# Minibinder design review: an ESAT-6-like protein from Geodermatophilales

Target, the ESAT-6-like protein: MSGGDGVYQTSWAMQTEAASSVSTAIGTMDSQLSDLNTQVNNLIGTWDSDAREAYLARQTQWNGAGDSIKTALQQFVTGLNSSADTASSTESRNVGVVSG

Starting binder: MSAKKLKKILKLAKKAKKLAKKAERIFKKAIKKAKKAKNPEEVLEAFPPNSDSSDEDDESMFNEIKEIAKELKEIVKKLKEIIQ

Computed backbone of the complex, before any changes:
Amino acid sequence: MSGGDGVYQTSWAMQTEAASSVSTAIGTMDSQLSDLNTQVNNLIGTWDSDAREAYLARQTQWNGAGDSIKTALQQFVTGLNSSADTASSTESRNVGVVSG
Amino acid sequence: MSAKKLKKILKLAKKAKKLAKKAERIFKKAIKKAKKAKNPEEVLEAFPPNSDSSDEDDESMFNEIKEIAKELKEIVKKLKEIIQ
Repeated sequence: MSGGDGVYQTSWAMQTEAASSVSTAIGTMDSQLSDLNTQVNNLIGTWDSDAREAYLARQTQWNGAGDSIKTALQQFVTGLNSSADTASSTESRNVGVVSG
Repeated sequence: MSAKKLKKILKLAKKAKKLAKKAERIFKKAIKKAKKAKNPEEVLEAFPPNSDSSDEDDESMFNEIKEIAKELKEIVKKLKEIIQ
């Protein structure tokens, strides 16, 4: 029956869940990029300098792009969590009990 | 916050998550190719260079990663504007 207040409670819960879901995806993506670097680093120690140079150029491109994705996702999670915290503080008790 | 703003925020979050999962799959594919390589030439073939010229129609994994980064930057901008 209450229309307005239900939106705020749904808002913080949905935003918190979305932030958690994106944060998990950041972690798994970052883990894959790290594993990629580890796999090749284990190999390049035995390579000629020419082959090593060629791969390092590719590795720089991959790491740069992956880092850009991670940074943007982290900024998104930070913003979404801040928005959820604001909504939660407004709707939740104001007596010092941790939210919820 | 209005219901319209909340809907936009959740749509952005869904898109951000899908883009992150797509990047993860691309990295997994690259790892799989790297693990199969036994020498430098095979590793380099598993990670083909992205041409700096007008090779943007090529469906290289690197180009897909760069596009994901671009889309996410736009998504972050939109989120910040909404949640003010």

All structures and binding outcomes here are computed predictions, not experimental measurements.

## The central helical surface and target Arg58

The first variant, p.Ala69Leu in binder helix 3, is level with the starting design by the score. Alanine only grazes target Ala65, Ser68 and Ile69, whereas leucine rests against Ser68 and Ile69. The closer fit comes with gains and losses elsewhere and brings no net benefit, so the starting design remains the running best.

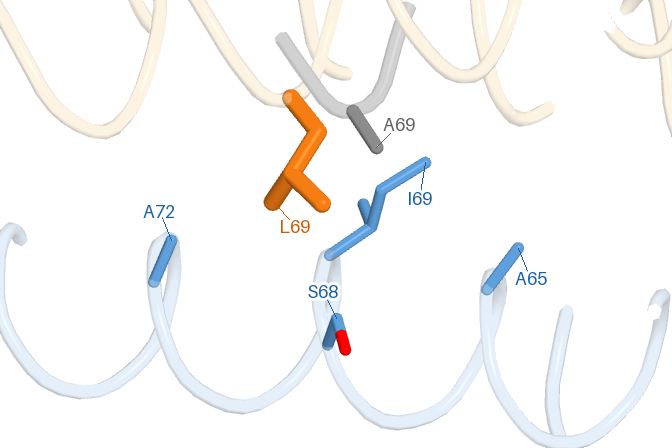
Binder p.Ala69Leu, with the old side chain in gray, the new one in orange, and target Ala65, Ser68, Ile69 and Ala72 in blue. Here and below, any dashes link polar atoms that lie close in one sampled model; the discussion ignores those that don't recur across predictions.

Pairing p.Phe27His in helix 1 with p.Ala37Phe in the following loop has a neutral predicted effect, and neither is kept. Histidine retains the phenylalanine's contacts with target Gln32, Leu33 and Trp62 but loses Met29. Binder position 37, previously without a steady partner, now reaches target Tyr55. A loss and a gain may cancel, or both may matter little.

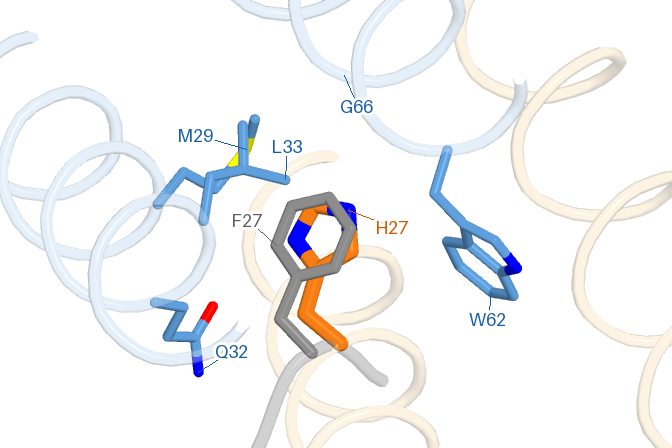
Binder p.Phe27His among target Met29, Gln32, Leu33, Trp62 and Gly66.

With p.Pro48Ser, in the loop after helix 2, the modelled interface improves, and this variant becomes the running best. Both residues merely brush target Arg58. Binder Glu24 gains contact with target Gln32, while binder Phe47 loses a backbone hydrogen bond to target Arg58. These contacts do not explain the gain, though removing proline's rigid ring may relax the loop.

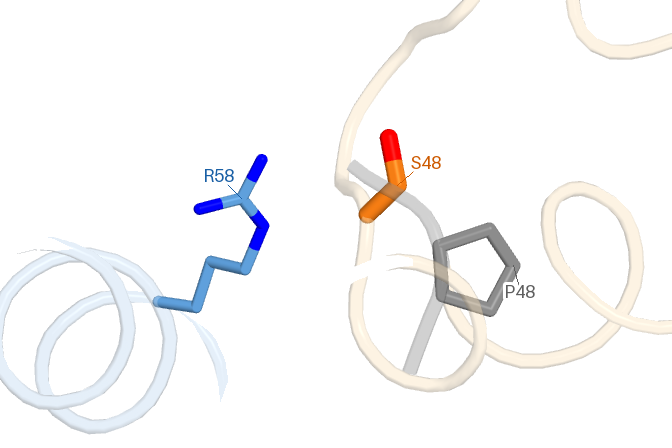
Binder p.Pro48Ser beside target Arg58.

## Target Thr28 and the ends of the interface

The helix 1 replacement p.Glu24Met is strongly disfavored by the calculation and is dropped. Methionine meets target Thr28, Met29 and Gln32 as glutamate does, but the hydrogen bond to Thr28 disappears. Binder Ala20 and Ala23 also lose target Ala25 and Met29, respectively. The carboxylate may anchor this stretch of helix in a way that a nonpolar side chain cannot.

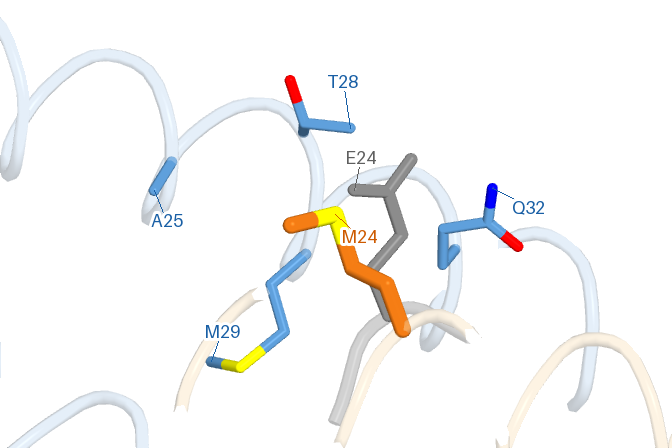
Binder p.Glu24Met facing target Ala25, Thr28, Met29 and Gln32.

At the end of helix 3, p.Ile83Val leaves the binder about as likely to bind, by the model. Isoleucine touches target Gly79 and Ser83, and the shorter valine keeps only Ser83. The extra reach seems unimportant at this edge, and the running best is unchanged.

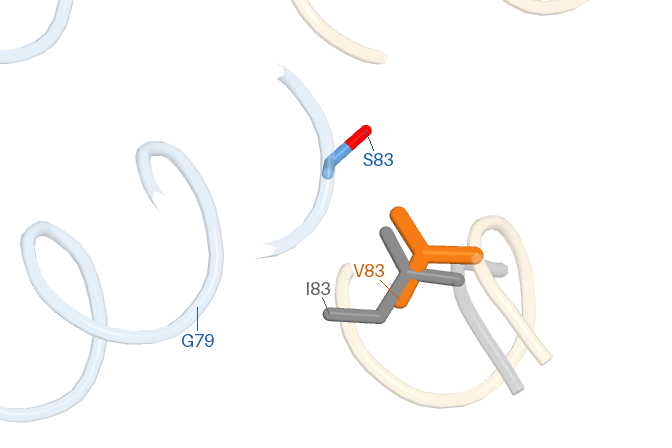
Binder p.Ile83Val near target Gly79 and Ser83.

A variant combining p.Pro40Lys in helix 2 with p.Ile65Leu in helix 3 is superior by the score, and both replacements are carried forward. Lysine preserves proline's contacts with target Trp47 and Ala51 and adds a salt bridge to Asp48 in the target's loop. Leucine stays against target Trp62 and Ile69 but gives up Ala65. Charge pairing and leucine's preference for helices are both plausible contributors, but neither replacement is tested alone.

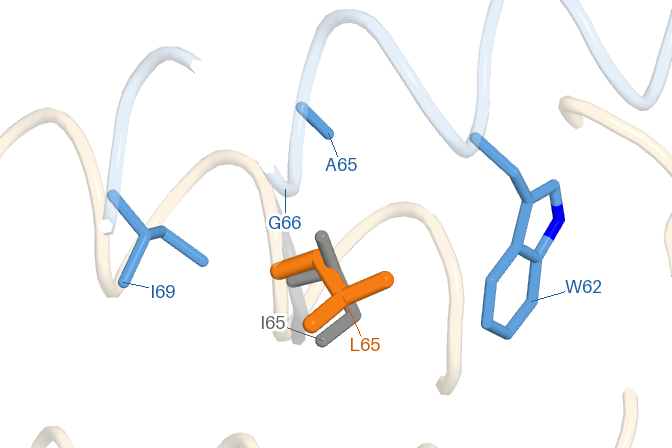
Binder p.Ile65Leu with target Trp62, Ala65, Gly66 and Ile69.

For p.Met1Leu, at the binder's N terminus, the predicted effect is negative, so methionine stays. It lies against target Gln15, whereas leucine only skims Ser11 and Gln15, perhaps for lack of reach. The distant salt bridge from binder Lys40 to target Asp48 also disappears, so the cost may not be purely local.

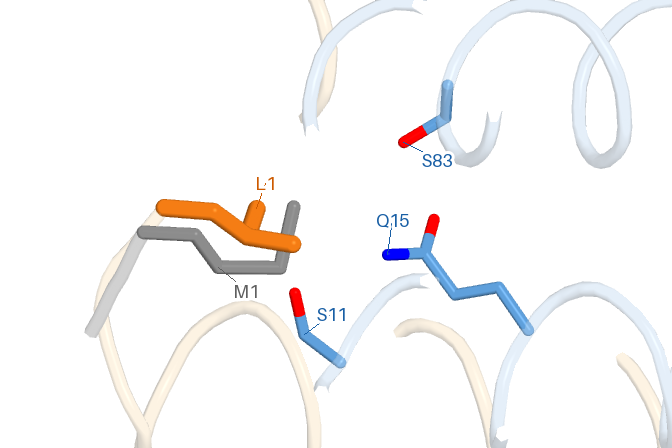
Binder p.Met1Leu with target Ser11, Gln15 and Ser83.

## Binder helix 1 and the surface around target Phe76

When p.Ala16Val and p.Glu24Met enter helix 1 together, the modelled interface deteriorates sharply, and both are discarded. Valine adds target Val22 to alanine's contact with Phe76, while methionine again forfeits the hydrogen bond to target Thr28. Because p.Glu24Met is already costly alone, this pair says little about valine.

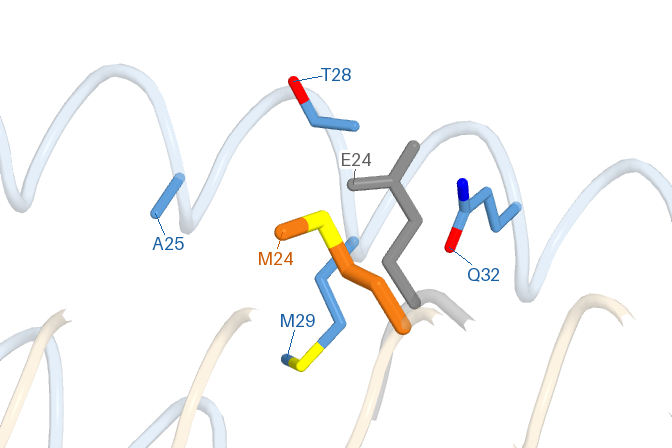
Binder p.Glu24Met in the paired variant, with target Ala25, Thr28, Met29 and Gln32.

On its own, p.Ala16Val is far inferior to the running best by the score. Valine again touches target Val22 and Phe76, but binder Ala20 and Ala23 lose target Ala25 and Met29 even with Glu24 in place. The branched side chain probably wedges apart closely fitted helices, and alanine is retained.

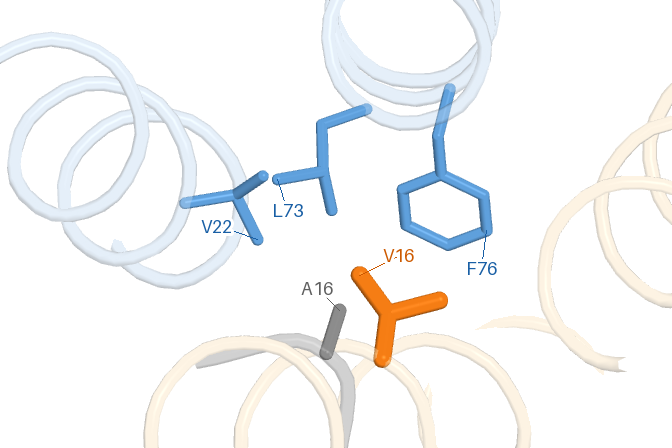
Binder p.Ala16Val among target Val22, Leu73 and Phe76.

The replacement p.Gln84Asn, at the binder's C terminus, is neither favored nor disfavored by the calculation. Neither amide side chain has a lasting contact with the target, which fits the lack of effect. Glutamine stays.

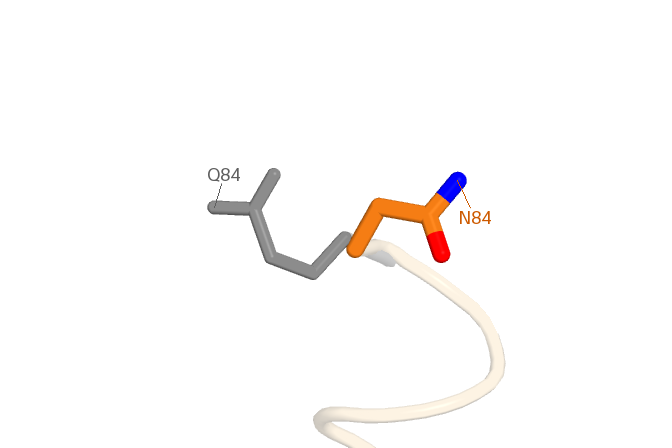
Binder p.Gln84Asn, with no target residue near enough to draw.

Back in helix 1, p.Ala13Met makes the binder much less likely to bind, by the model, and is set aside. Alanine contacts only target Phe76, while methionine also reaches Gln15, Ala18 and Leu80. However, binder Met1 and Leu6 lose target Gln15, and binder Ala20 loses target Ala25. As at position 16, added bulk appears to gain local contact at the expense of the whole helix's fit.

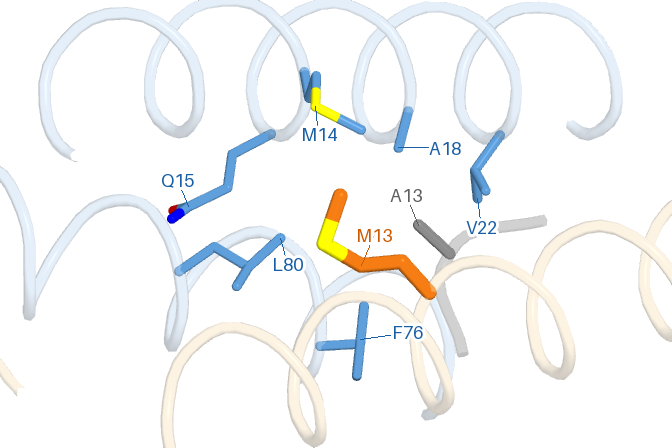
Binder p.Ala13Met amid target Met14, Gln15, Ala18, Val22, Phe76 and Leu80.

Together, p.Leu10Phe in helix 1 and p.Leu79Phe in helix 3 have a strongly negative predicted effect, so both leucines remain. Binder position 10 still meets target Met14, and position 79 adds target Leu80 to Phe76 and Gly79. Elsewhere, binder Met1, Ala23 and Pro49 lose contacts. The rings may be too bulky, though the cost cannot be assigned to either one.

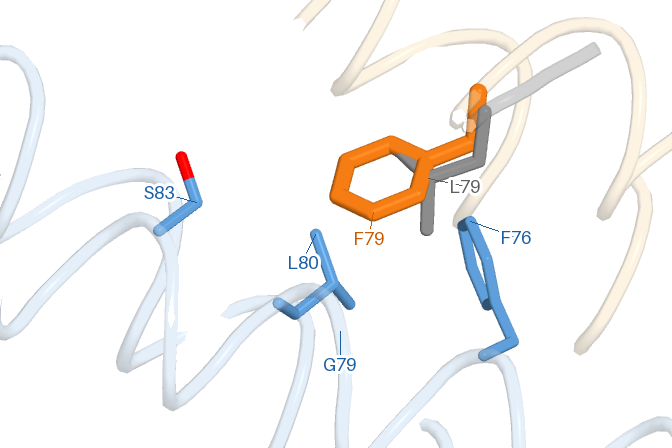
Binder p.Leu79Phe beside target Phe76, Gly79, Leu80 and Ser83.

The variant carrying p.Lys17Pro in helix 1 and p.Val43Ala in helix 2 is heavily disfavored by the calculation and goes no further. Proline trades lysine's hydrogen bond to target Ser21 for contact with Val22, and the bond from binder Glu24 to target Thr28 is lost too. Alanine keeps valine's contact with target Trp47 and adds Tyr55. Distortion of the helix by proline is a likely cause, but the pair does not isolate it.

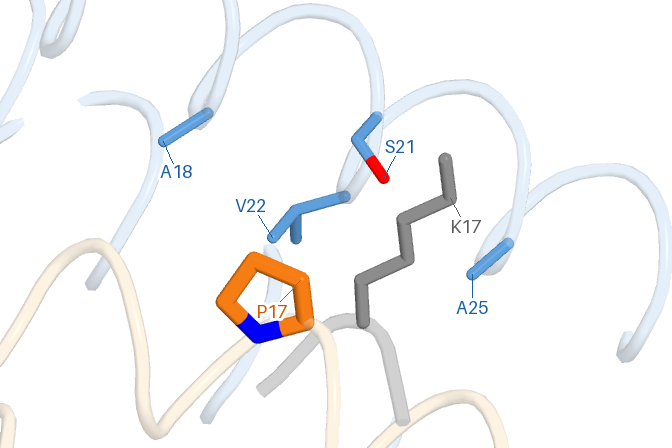
Binder p.Lys17Pro opposite target Ala18, Ser21, Val22 and Ala25.

## The hydrophobic surface around target Trp62 and Ile69

In helix 3, p.Met61Leu is favored by the calculation and joins the running best. Both side chains lie against target Trp62, while contact with target Leu36 passes from binder Ala30 to Phe27. Such small shifts offer no clear explanation, although the less flexible leucine may sit more snugly against the indole ring.

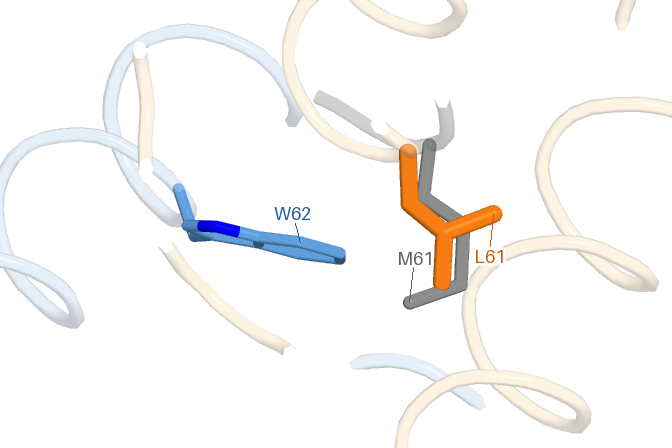
Binder p.Met61Leu next to target Trp62.

With p.Phe47Gly in helix 2 and p.Leu79Val in helix 3, the modelled interface deteriorates, and neither is adopted. Phenylalanine spans target Leu36, Val40, Tyr55, Arg58 and Trp62, whereas glycine holds no stable contact. Valine keeps target Phe76 but loses Gly79. Removing the ring looks like the larger loss, although either replacement could contribute.

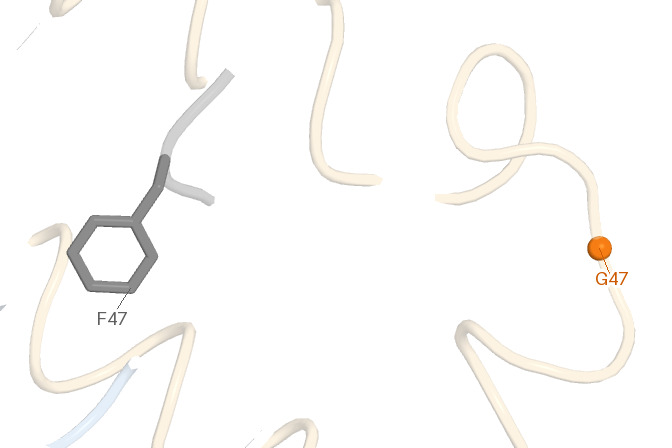
Binder p.Phe47Gly, with the old binder laid onto the new pose and no target residue close enough to draw.

The helix 3 replacement p.Leu72Val is about equal to the running best by the score and is not retained. Its contacts move from target Ile69 and Leu73 to Ala72 and Leu73, while binder Ala69 picks up target Ile69. Neighbors seem to compensate for the smaller side chain.

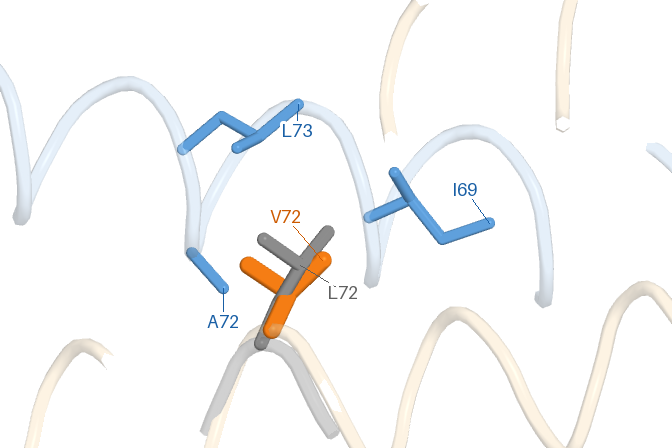
Binder p.Leu72Val with target Ile69, Ala72 and Leu73.

Introducing p.Leu61Pro into helix 3 leaves the binder less likely to bind, by the model, so leucine is kept. Proline still touches target Trp62, but binder Phe62 no longer does, and binder Lys35 loses its hydrogen bond to target Gln39. Methionine, leucine and proline all reach the tryptophan yet fare differently, which suggests that shape and backbone geometry matter here.

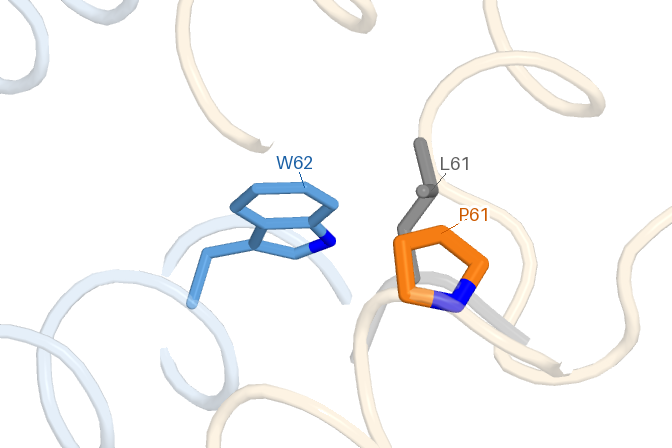
Binder p.Leu61Pro next to target Trp62.

## The interface as a whole

The best design carries p.Pro40Lys, p.Pro48Ser, p.Met61Leu and p.Ile65Leu. It is far superior to the starting binder by the score, and its interface is predicted with confidence.

Final binder: MSAKKLKKILKLAKKAKKLAKKAERIFKKAIKKAKKAKNKEEVLEAFSPNSDSSDEDDESLFNELKEIAKELKEIVKKLKEIIQ

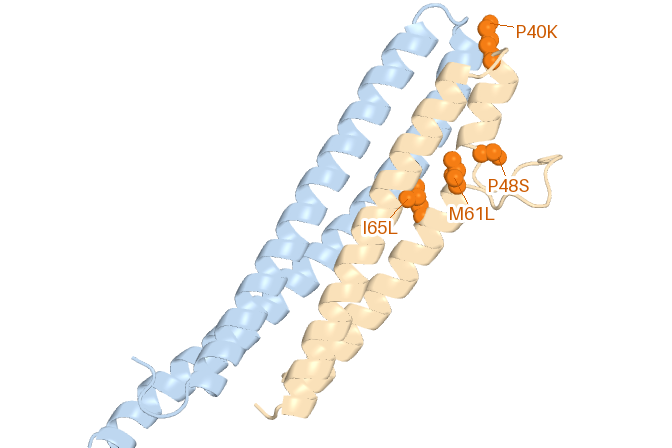
The final complex, with the target in pale blue, the binder in pale orange, and side chains that differ from the start as orange spheres.

The predictions favor a hydrophobic binder face running along the target's helices. Binder Phe27, Phe47, Leu61, Phe62 and Leu65 gather around target Trp62, while binder Leu12, Ala13, Ala16, Ile75, Val76 and Leu79 surround target Phe76. Positions 13 and 16 do best with small alanines, even though larger residues touch more of the target. Leucine is the preferred residue of those tried at 61, and positions 72 and 83 tolerate valine.

Among polar contacts, the calculation favors binder Glu24, which hydrogen bonds to target Thr28. The best design also pairs binder Lys17 with target Ser21 and binder Lys40 with target Asp48, although neither lysine's contribution is isolated. In the binder's loop, serine is preferred to proline at 48.

The predictions argue against added bulk at binder positions 13 and 16, methionine at 24, leucine at 1 and proline at 61. Paired variants also caution, less specifically, against proline at 17, phenylalanines at 10 and 79, and removing the ring at 47.